# A helical minibinder against an obscurin-like protein

The surface this binder covered was a patch of hydrophobic side chains on strands and loops, bordered by acidic and basic residues. It belonged to an obscurin-like protein from Clupeocephala, and the sequence used may be only part of that protein.

Target sequence: MALNRIQLVKGLEDVTLCEKEACTFEVVLSHAYIQGQWSRDGVPLKSRPVCRIATQGKKHTLTLTRVTVADMGVINFKAEGIESSAMLTVTARDIKIVKDLQNASVTERESVTFICEVNWEDVDGKWYKDDSRLRAGDNVKIRCEGKIHSLTYKSVKPEDAGEIRFTAERVSSTATLRVKG

Starting binder: GRRRDEDEEDEERRYYRSLAKLFARFQQMSEEELERAMRKYGNYKIRMYLRFLLERKRRQREARALAQ

The predicted pose of the binder on its target:
């Protein structure tokens, strides 16, 4: 009996997960030291920090960390006449604002903090003043702790007055900052 | 007024949310309905998924036929 023909001992299984989660696809072959190729939607995958390809003996794995909706697709493994496919389905989270921003009126040179709470942790929030992107700097601190996002002006200036807006995907919250002399 | 790179990110996310809904519908389709969908859609990612589903359904049908 010819024992050099590669066989698929364990094939790929479909995976469904929510965005930002991780998963591992596994294939087990009958022989060790076989070169395999991973692809998604027909495009070869290469090993990177968020997309790790590993082989240990007869086992081949593809680990995806912090998946995005763009990662969804058909995962394929191919080696010496064998092939296995499975679907990666990535569901988007339904981000919602749980606590809206509140208007603030503060005296010049004093500190003010705006707080917005969302329903999920690990949400990428963005802050704007009068439709211009705000970024952390000497006078502006931006923090995310769990579900709570905050924007702090350490020492408010007259030109900081305006409309403050927090956005996360398709939701937003706005408030007015007034500066008293 | 959002920045251009933020608008592009929103478009990409919207596209994939739409794909997920479409793929959920495809999962409920019969083999014949999937074959019709293959003729309707030209998008590469949609066609890859349809081909995957069709192959799976055809394999299941062939397995049942052999078990008779």

Binder helix 1 lay across target V69, A70 and M72, while helix 3 covered V74 and S85 to M87. Every structure and outcome here was computed, and none was measured. Each round altered the incumbent, the best design so far. Substitutions were always in the binder, and the residues named as their contacts are the target's.

## Round 1

The substitutions were E to N at position 6, D to S at position 10 and Y to L at position 16. Binder E6 had touched K126 and paired with R133, D10 had no stable partner, and Y16 had covered V69, A70 and M72.

The variant was predicted to bind more weakly. The pose shifted, N6 hydrogen-bonded to the backbone of E169 and R170, and L16 missed M72. The new bonds apparently did not offset the losses.

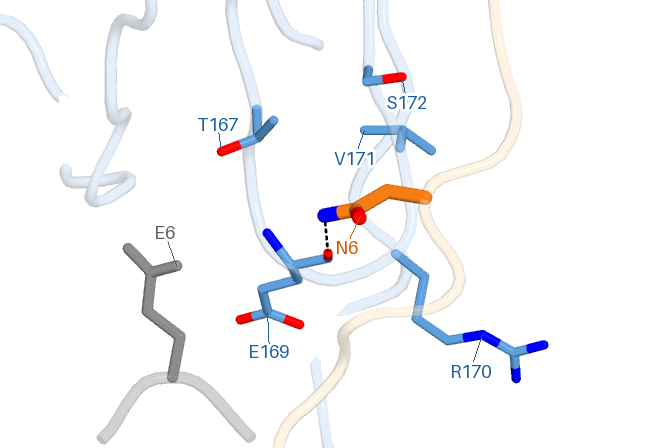
E to N at position 6 near target E169, R170 and V171, with the old binder laid onto the new pose (old side chain gray, new orange, target blue). The close-ups each come from a single predicted structure, whose polar contacts are dashed; the text counts only contacts that most of the models share.

## Round 2

Next came L to N at position 19, which had rested on M72, and F to L at position 52, which had spanned V74, S85, A86 and M87.

Together they were predicted to impair binding. L52 kept the same partners, but N19 and binder Y16 both let go of M72. A polar amide probably suited methionine poorly, and leucine offered the strands less surface.

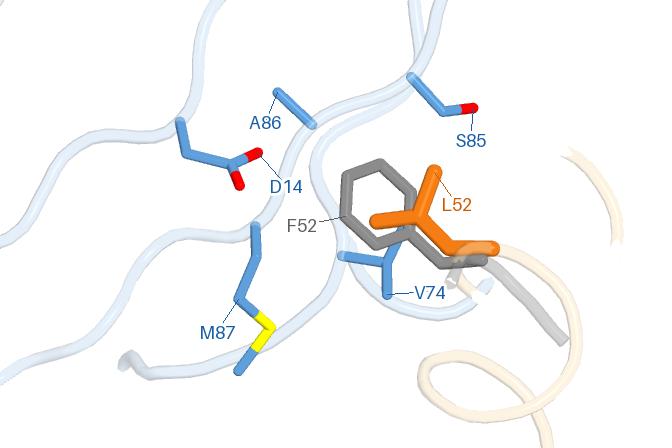
F to L at position 52, with target V74, S85, A86 and M87.

## Round 3

This round changed R to H at position 13 and F to R at position 23. The arginine had formed salt bridges with E19 and E169, and the phenylalanine had lain against M72 and M87.

Predicted binding weakened. H13 touched V69, A92 and R170 but bridged neither glutamate, while R23 brought a charge to the methionines. Either could have been costly, and binder E6 also lost its partners.

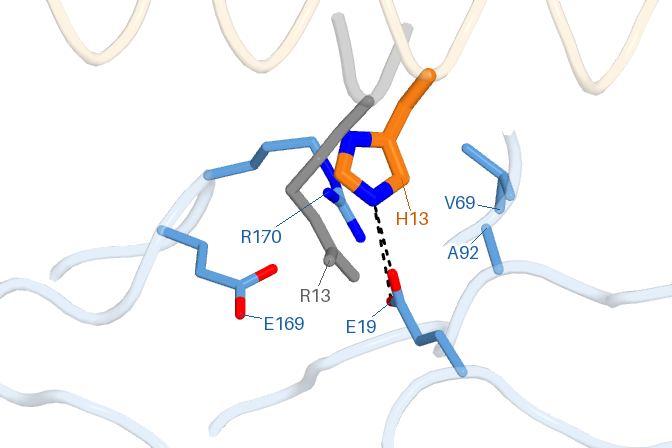
R to H at position 13, with target E19, E169 and R170.

## Round 4

The pair here was R to V at position 17 and L to F at position 19. Binder R17 had touched A92 and paired with E169, close to the like-charged R170; L19 had contacted M72.

The result was weaker predicted binding. V17 only grazed A92, and F19 hardly met M72. Valine presumably lacked reach, and the larger ring brought no better fit.

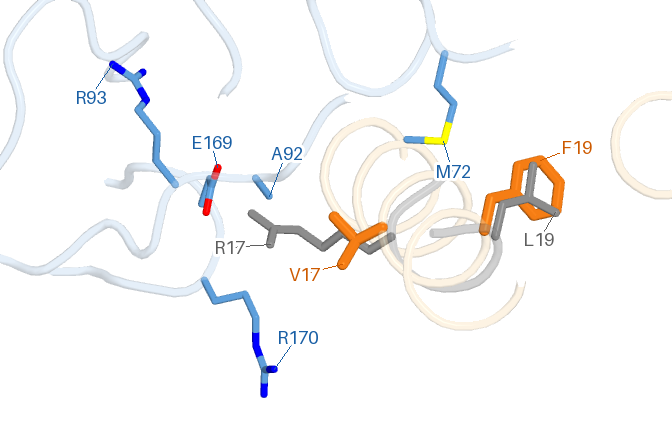
R to V at position 17 and L to F at position 19, with target M72, A92 and E169.

## Round 5

On helix 3, the substitutions were K to M at position 45 and R to D at position 56. The lysine had engaged D41 and the M72 backbone, and the arginine had paired with D14.

They were predicted to impair binding severely, and no reliable pose emerged. Removing both positive charges, and offering D14 an acid, was the likely trouble.

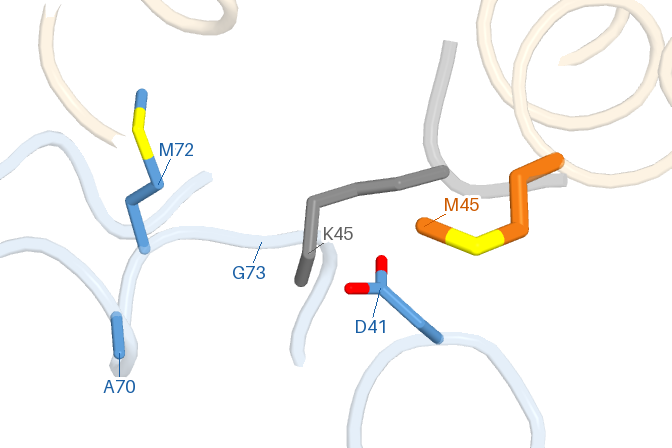
K to M at position 45 near target D41 and M72, with the variant laid onto the earlier design's pose.

## Round 6

This variant carried E to Q at position 6, previously against K126 and R133, and F to Y at position 23, previously against M72 and M87.

It was predicted to bind more tightly and became the incumbent. Y23 kept both methionines, while Q6 had no lasting contact. Binder Y16 lost M72, and binder R17 lost its bridge to E169. The contacts did not explain the gain.

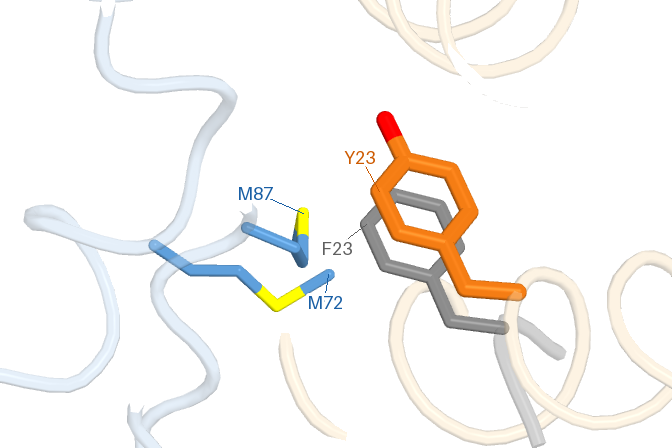
F to Y at position 23, with target M72 and M87.

## Round 7

The substitutions were A to T at position 20, K to I at position 45 and Y to F at position 49. The old residues had touched, respectively, M72, D41 plus the M72 backbone, and M87.

A much weaker complex was predicted. F49 added V74, but T20 scarcely reached M72, I45 only brushed D41, and binder Y44 lost its hydrogen bond to the D41 backbone. Losing polar anchorage around D41 was a plausible cause.

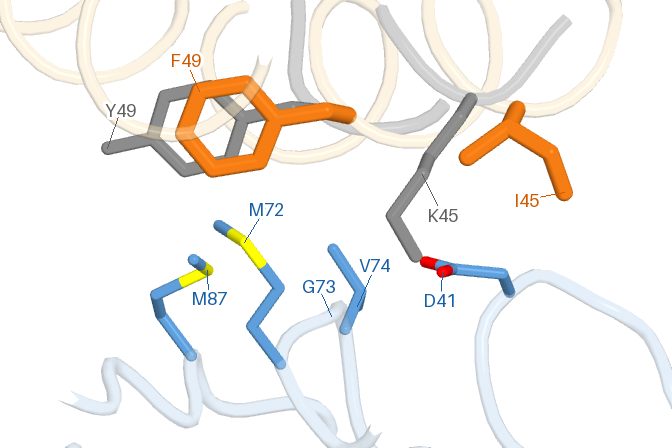
Y to F at position 49 and K to I at position 45, with target D41, V74 and M87.

## Round 8

Here D to G at position 10 accompanied L to I at position 19. The aspartate had just skimmed R170, and the leucine had sat on M72.

These were predicted to impair binding, although I19 still met M72 and G10 gave up little contact. Glycine and beta-branched isoleucine both favor helices less than the residues they replaced, so helix 1 may have suffered.

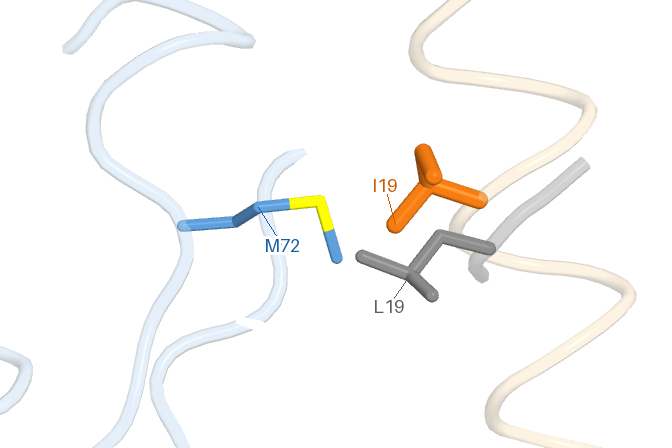
L to I at position 19, with target M72.

## Round 9

Helix 1 received R to H at position 13, Y to M at position 16 and L to I at position 19. These sites had engaged E19 and E169, V69 and A70, and M72, respectively.

Predicted binding fell sharply. M16 kept its partners, but H13 merely leaned on E169 and I19 left M72. The loss of salt bridges and hydrophobic contact probably added up.

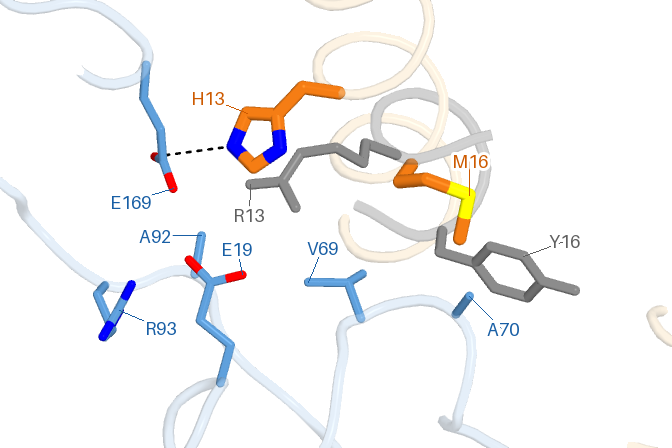
R to H at position 13 and Y to M at position 16, with target E19, V69, A70 and E169.

## Round 10

The changes were Y to F at position 16, Y to F at position 23 and K to E at position 45. The tyrosines had covered V69 and A70, and M72 and M87; the lysine had held D41 and the M72 backbone.

The variant was predicted to bind far more weakly, with no dependable pose. Placing an acid opposite D41 was the most drastic change chemically, though the missing hydroxyls could have contributed.

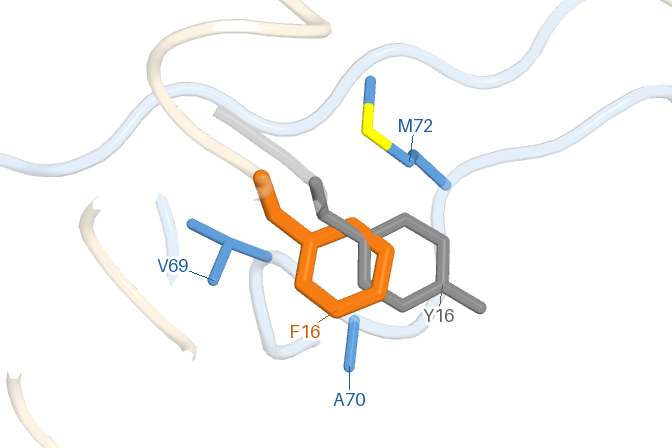
Y to F at position 16, with target V69, A70 and M72.

## Round 11

This round combined Y to E at position 16, over V69 and A70, with F to I at position 52, over V74 and S85 to M87.

The combination was predicted to impair binding greatly, and the binder could not be placed with confidence. Both helices had given up an aromatic ring, and glutamate was probably a poor partner for valine and alanine.

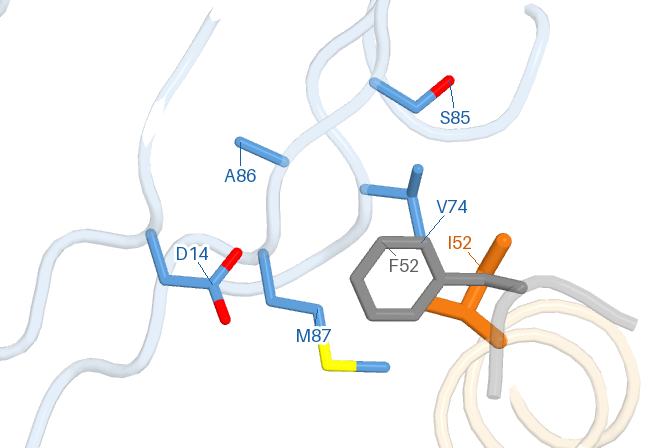
F to I at position 52, with target V74, S85, A86 and M87.

## Round 12

The substitutions were Q to M at position 27, I to A at position 46 and M to I at position 48. Only the last site had a stable contact, with D41.

They were predicted to improve binding, and all were carried forward in the new incumbent. I48 touched V74 as well as D41, and binder Y49 gained M72, though binder K45 lost its bond to the M72 backbone. Fuller hydrophobic packing may have helped, but M27 and A46, still outside the interface, could have acted through the fold.

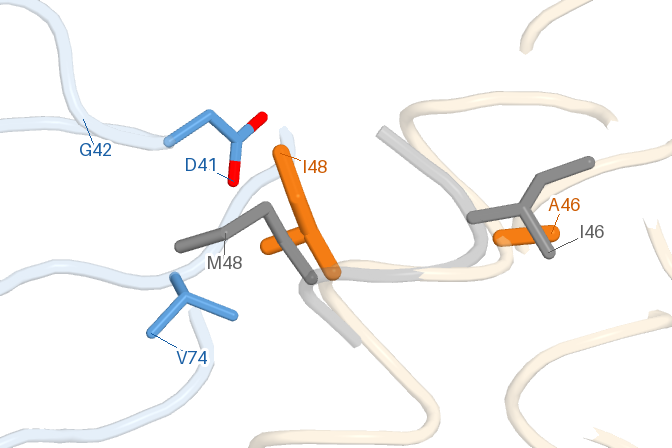
M to I at position 48 and I to A at position 46, with target D41 and V74.

## Round 13

Next were G to S at position 1, which had no regular partner, and R to Y at position 13, which had bridged E19 and E169.

The design was predicted to bind more weakly. S1 stayed free, and Y13 settled against A92 and R170. The lost salt bridges were the likeliest cause, consistent with the histidine variants.

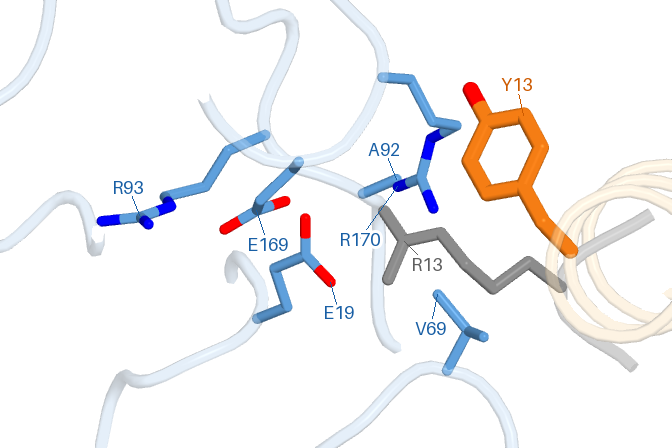
R to Y at position 13, with target E19, A92, E169 and R170.

## Round 14

This variant had R to F at position 17, F to E at position 52 and R to K at position 56. The old residues had contacted A92 near R170, the strand patch from V74 to M87, and D14, respectively.

Binding was predicted to be far weaker, and no trustworthy pose was found. K56 preserved the charge, so a carboxylate facing the largely nonpolar strands seemed the stronger suspect, although F17 could not be excluded.

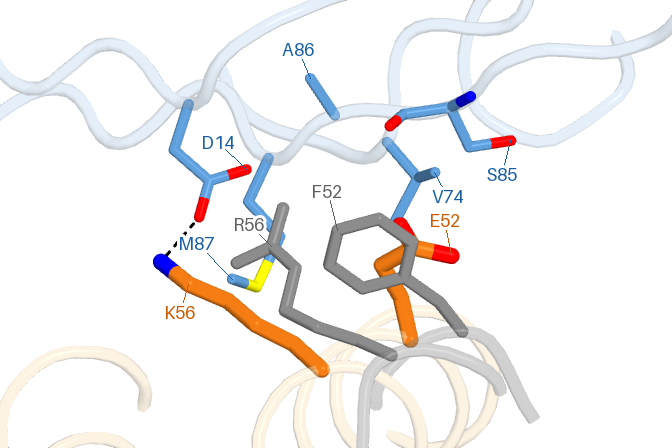
F to E at position 52 and R to K at position 56, with target D14, V74 and M87.

## Round 15

The pair was A to K at position 20, which had touched M72, and Y to F at position 23, which had touched M72 and M87.

Predicted binding was essentially unchanged, and the incumbent stayed. K20 lay along M72 and T89, F23 kept only M87, and binder Y16 regained M72. Lysine's aliphatic stem may have made up for what the ring lost.

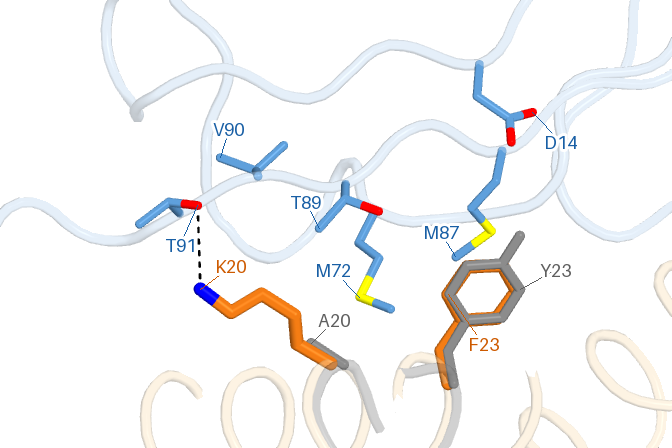
A to K at position 20 and Y to F at position 23, with target M72, M87 and T89.

## Round 16

The substitutions were R to Q at position 2, K to R at position 45 and Y to L at position 49. Binder R2 had grazed Y128 and R133, K45 had paired with D41, and Y49 had covered M72 and M87.

They were predicted to impair binding markedly. Q2 remained peripheral, and R45 kept D41 while bonding to the M72 backbone. However, L49 lost M72 and binder F52 lost M87, suggesting that the salt bridge could not compensate for thinner packing.

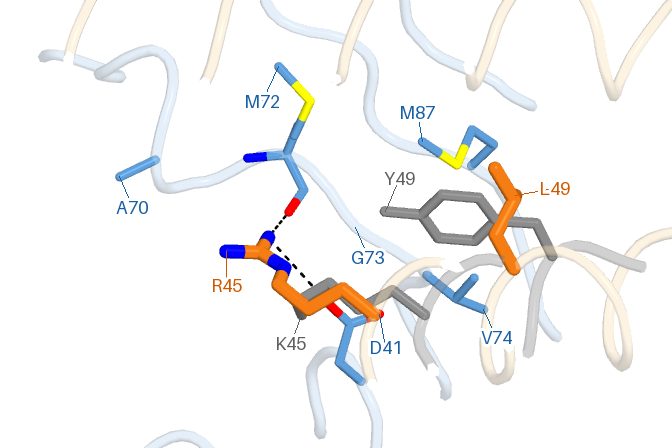
Y to L at position 49 and K to R at position 45, with target D41, M72 and M87.

## Round 17

This round made R to Y at position 13, F to V at position 52 and E to R at position 55. Position 13 had bridged E19 and E169, position 52 had covered V74 and S85 to M87, and position 55 had been free.

Much weaker binding was predicted. R55 found a salt bridge with E83, but Y13 traded the glutamates for V69, A92 and R170, and V52 reached only V74 and S85. The shrunken strand contact probably compounded the loss of charge pairing.

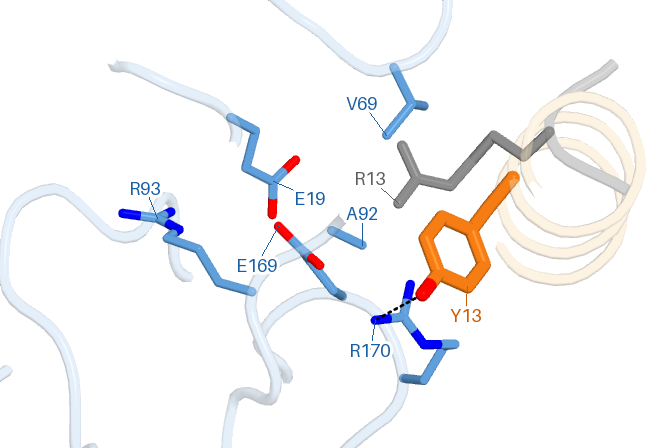
R to Y at position 13, with target E19, V69, A92, E169 and R170.

## What the target wanted

The best design came from round 12 and also carried the substitutions of round 6. It had a confidently modelled interface and was predicted to bind far more tightly than the start.

Final binder: GRRRDQDEEDEERRYYRSLAKLYARFMQMSEEELERAMRKYGNYKARIYLRFLLERKRRQREARALAQ

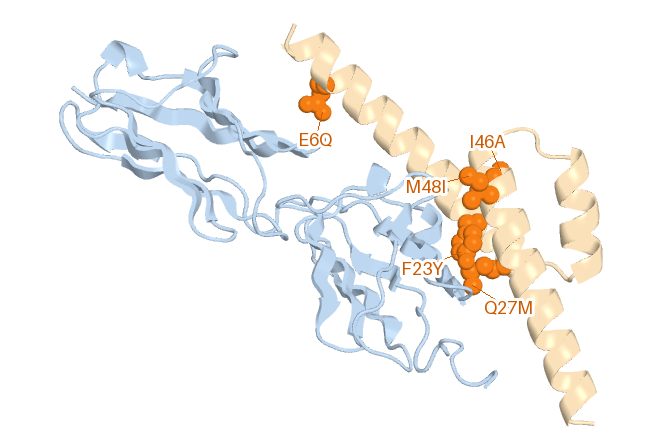
The final complex, with the target pale blue, the binder pale orange and side chains that differ from the start as orange spheres.

The predictions favored a hydrophobic center, with binder F52 across target V74 and S85 to M87, Y49 and an aromatic residue at position 23 on the methionines, and Y16 on V69 and A70. Binder L19 against M72 and I48 against V74 filled it out, while position 20 accepted alanine or, alongside F23, lysine.

Around that center, they favored positive side chains facing the target's acids: binder R13 for E19 and E169, K45 for D41, and R56 for D14. The long R17 supplied contact with A92, whereas the starting salt bridge from position 6 appeared dispensable.

The changes to avoid were removing those positive charges, shrinking the rings at positions 16, 49 and 52, and putting acids against the hydrophobic patch. Because substitutions always came in groups, each of these preferences remains an inference.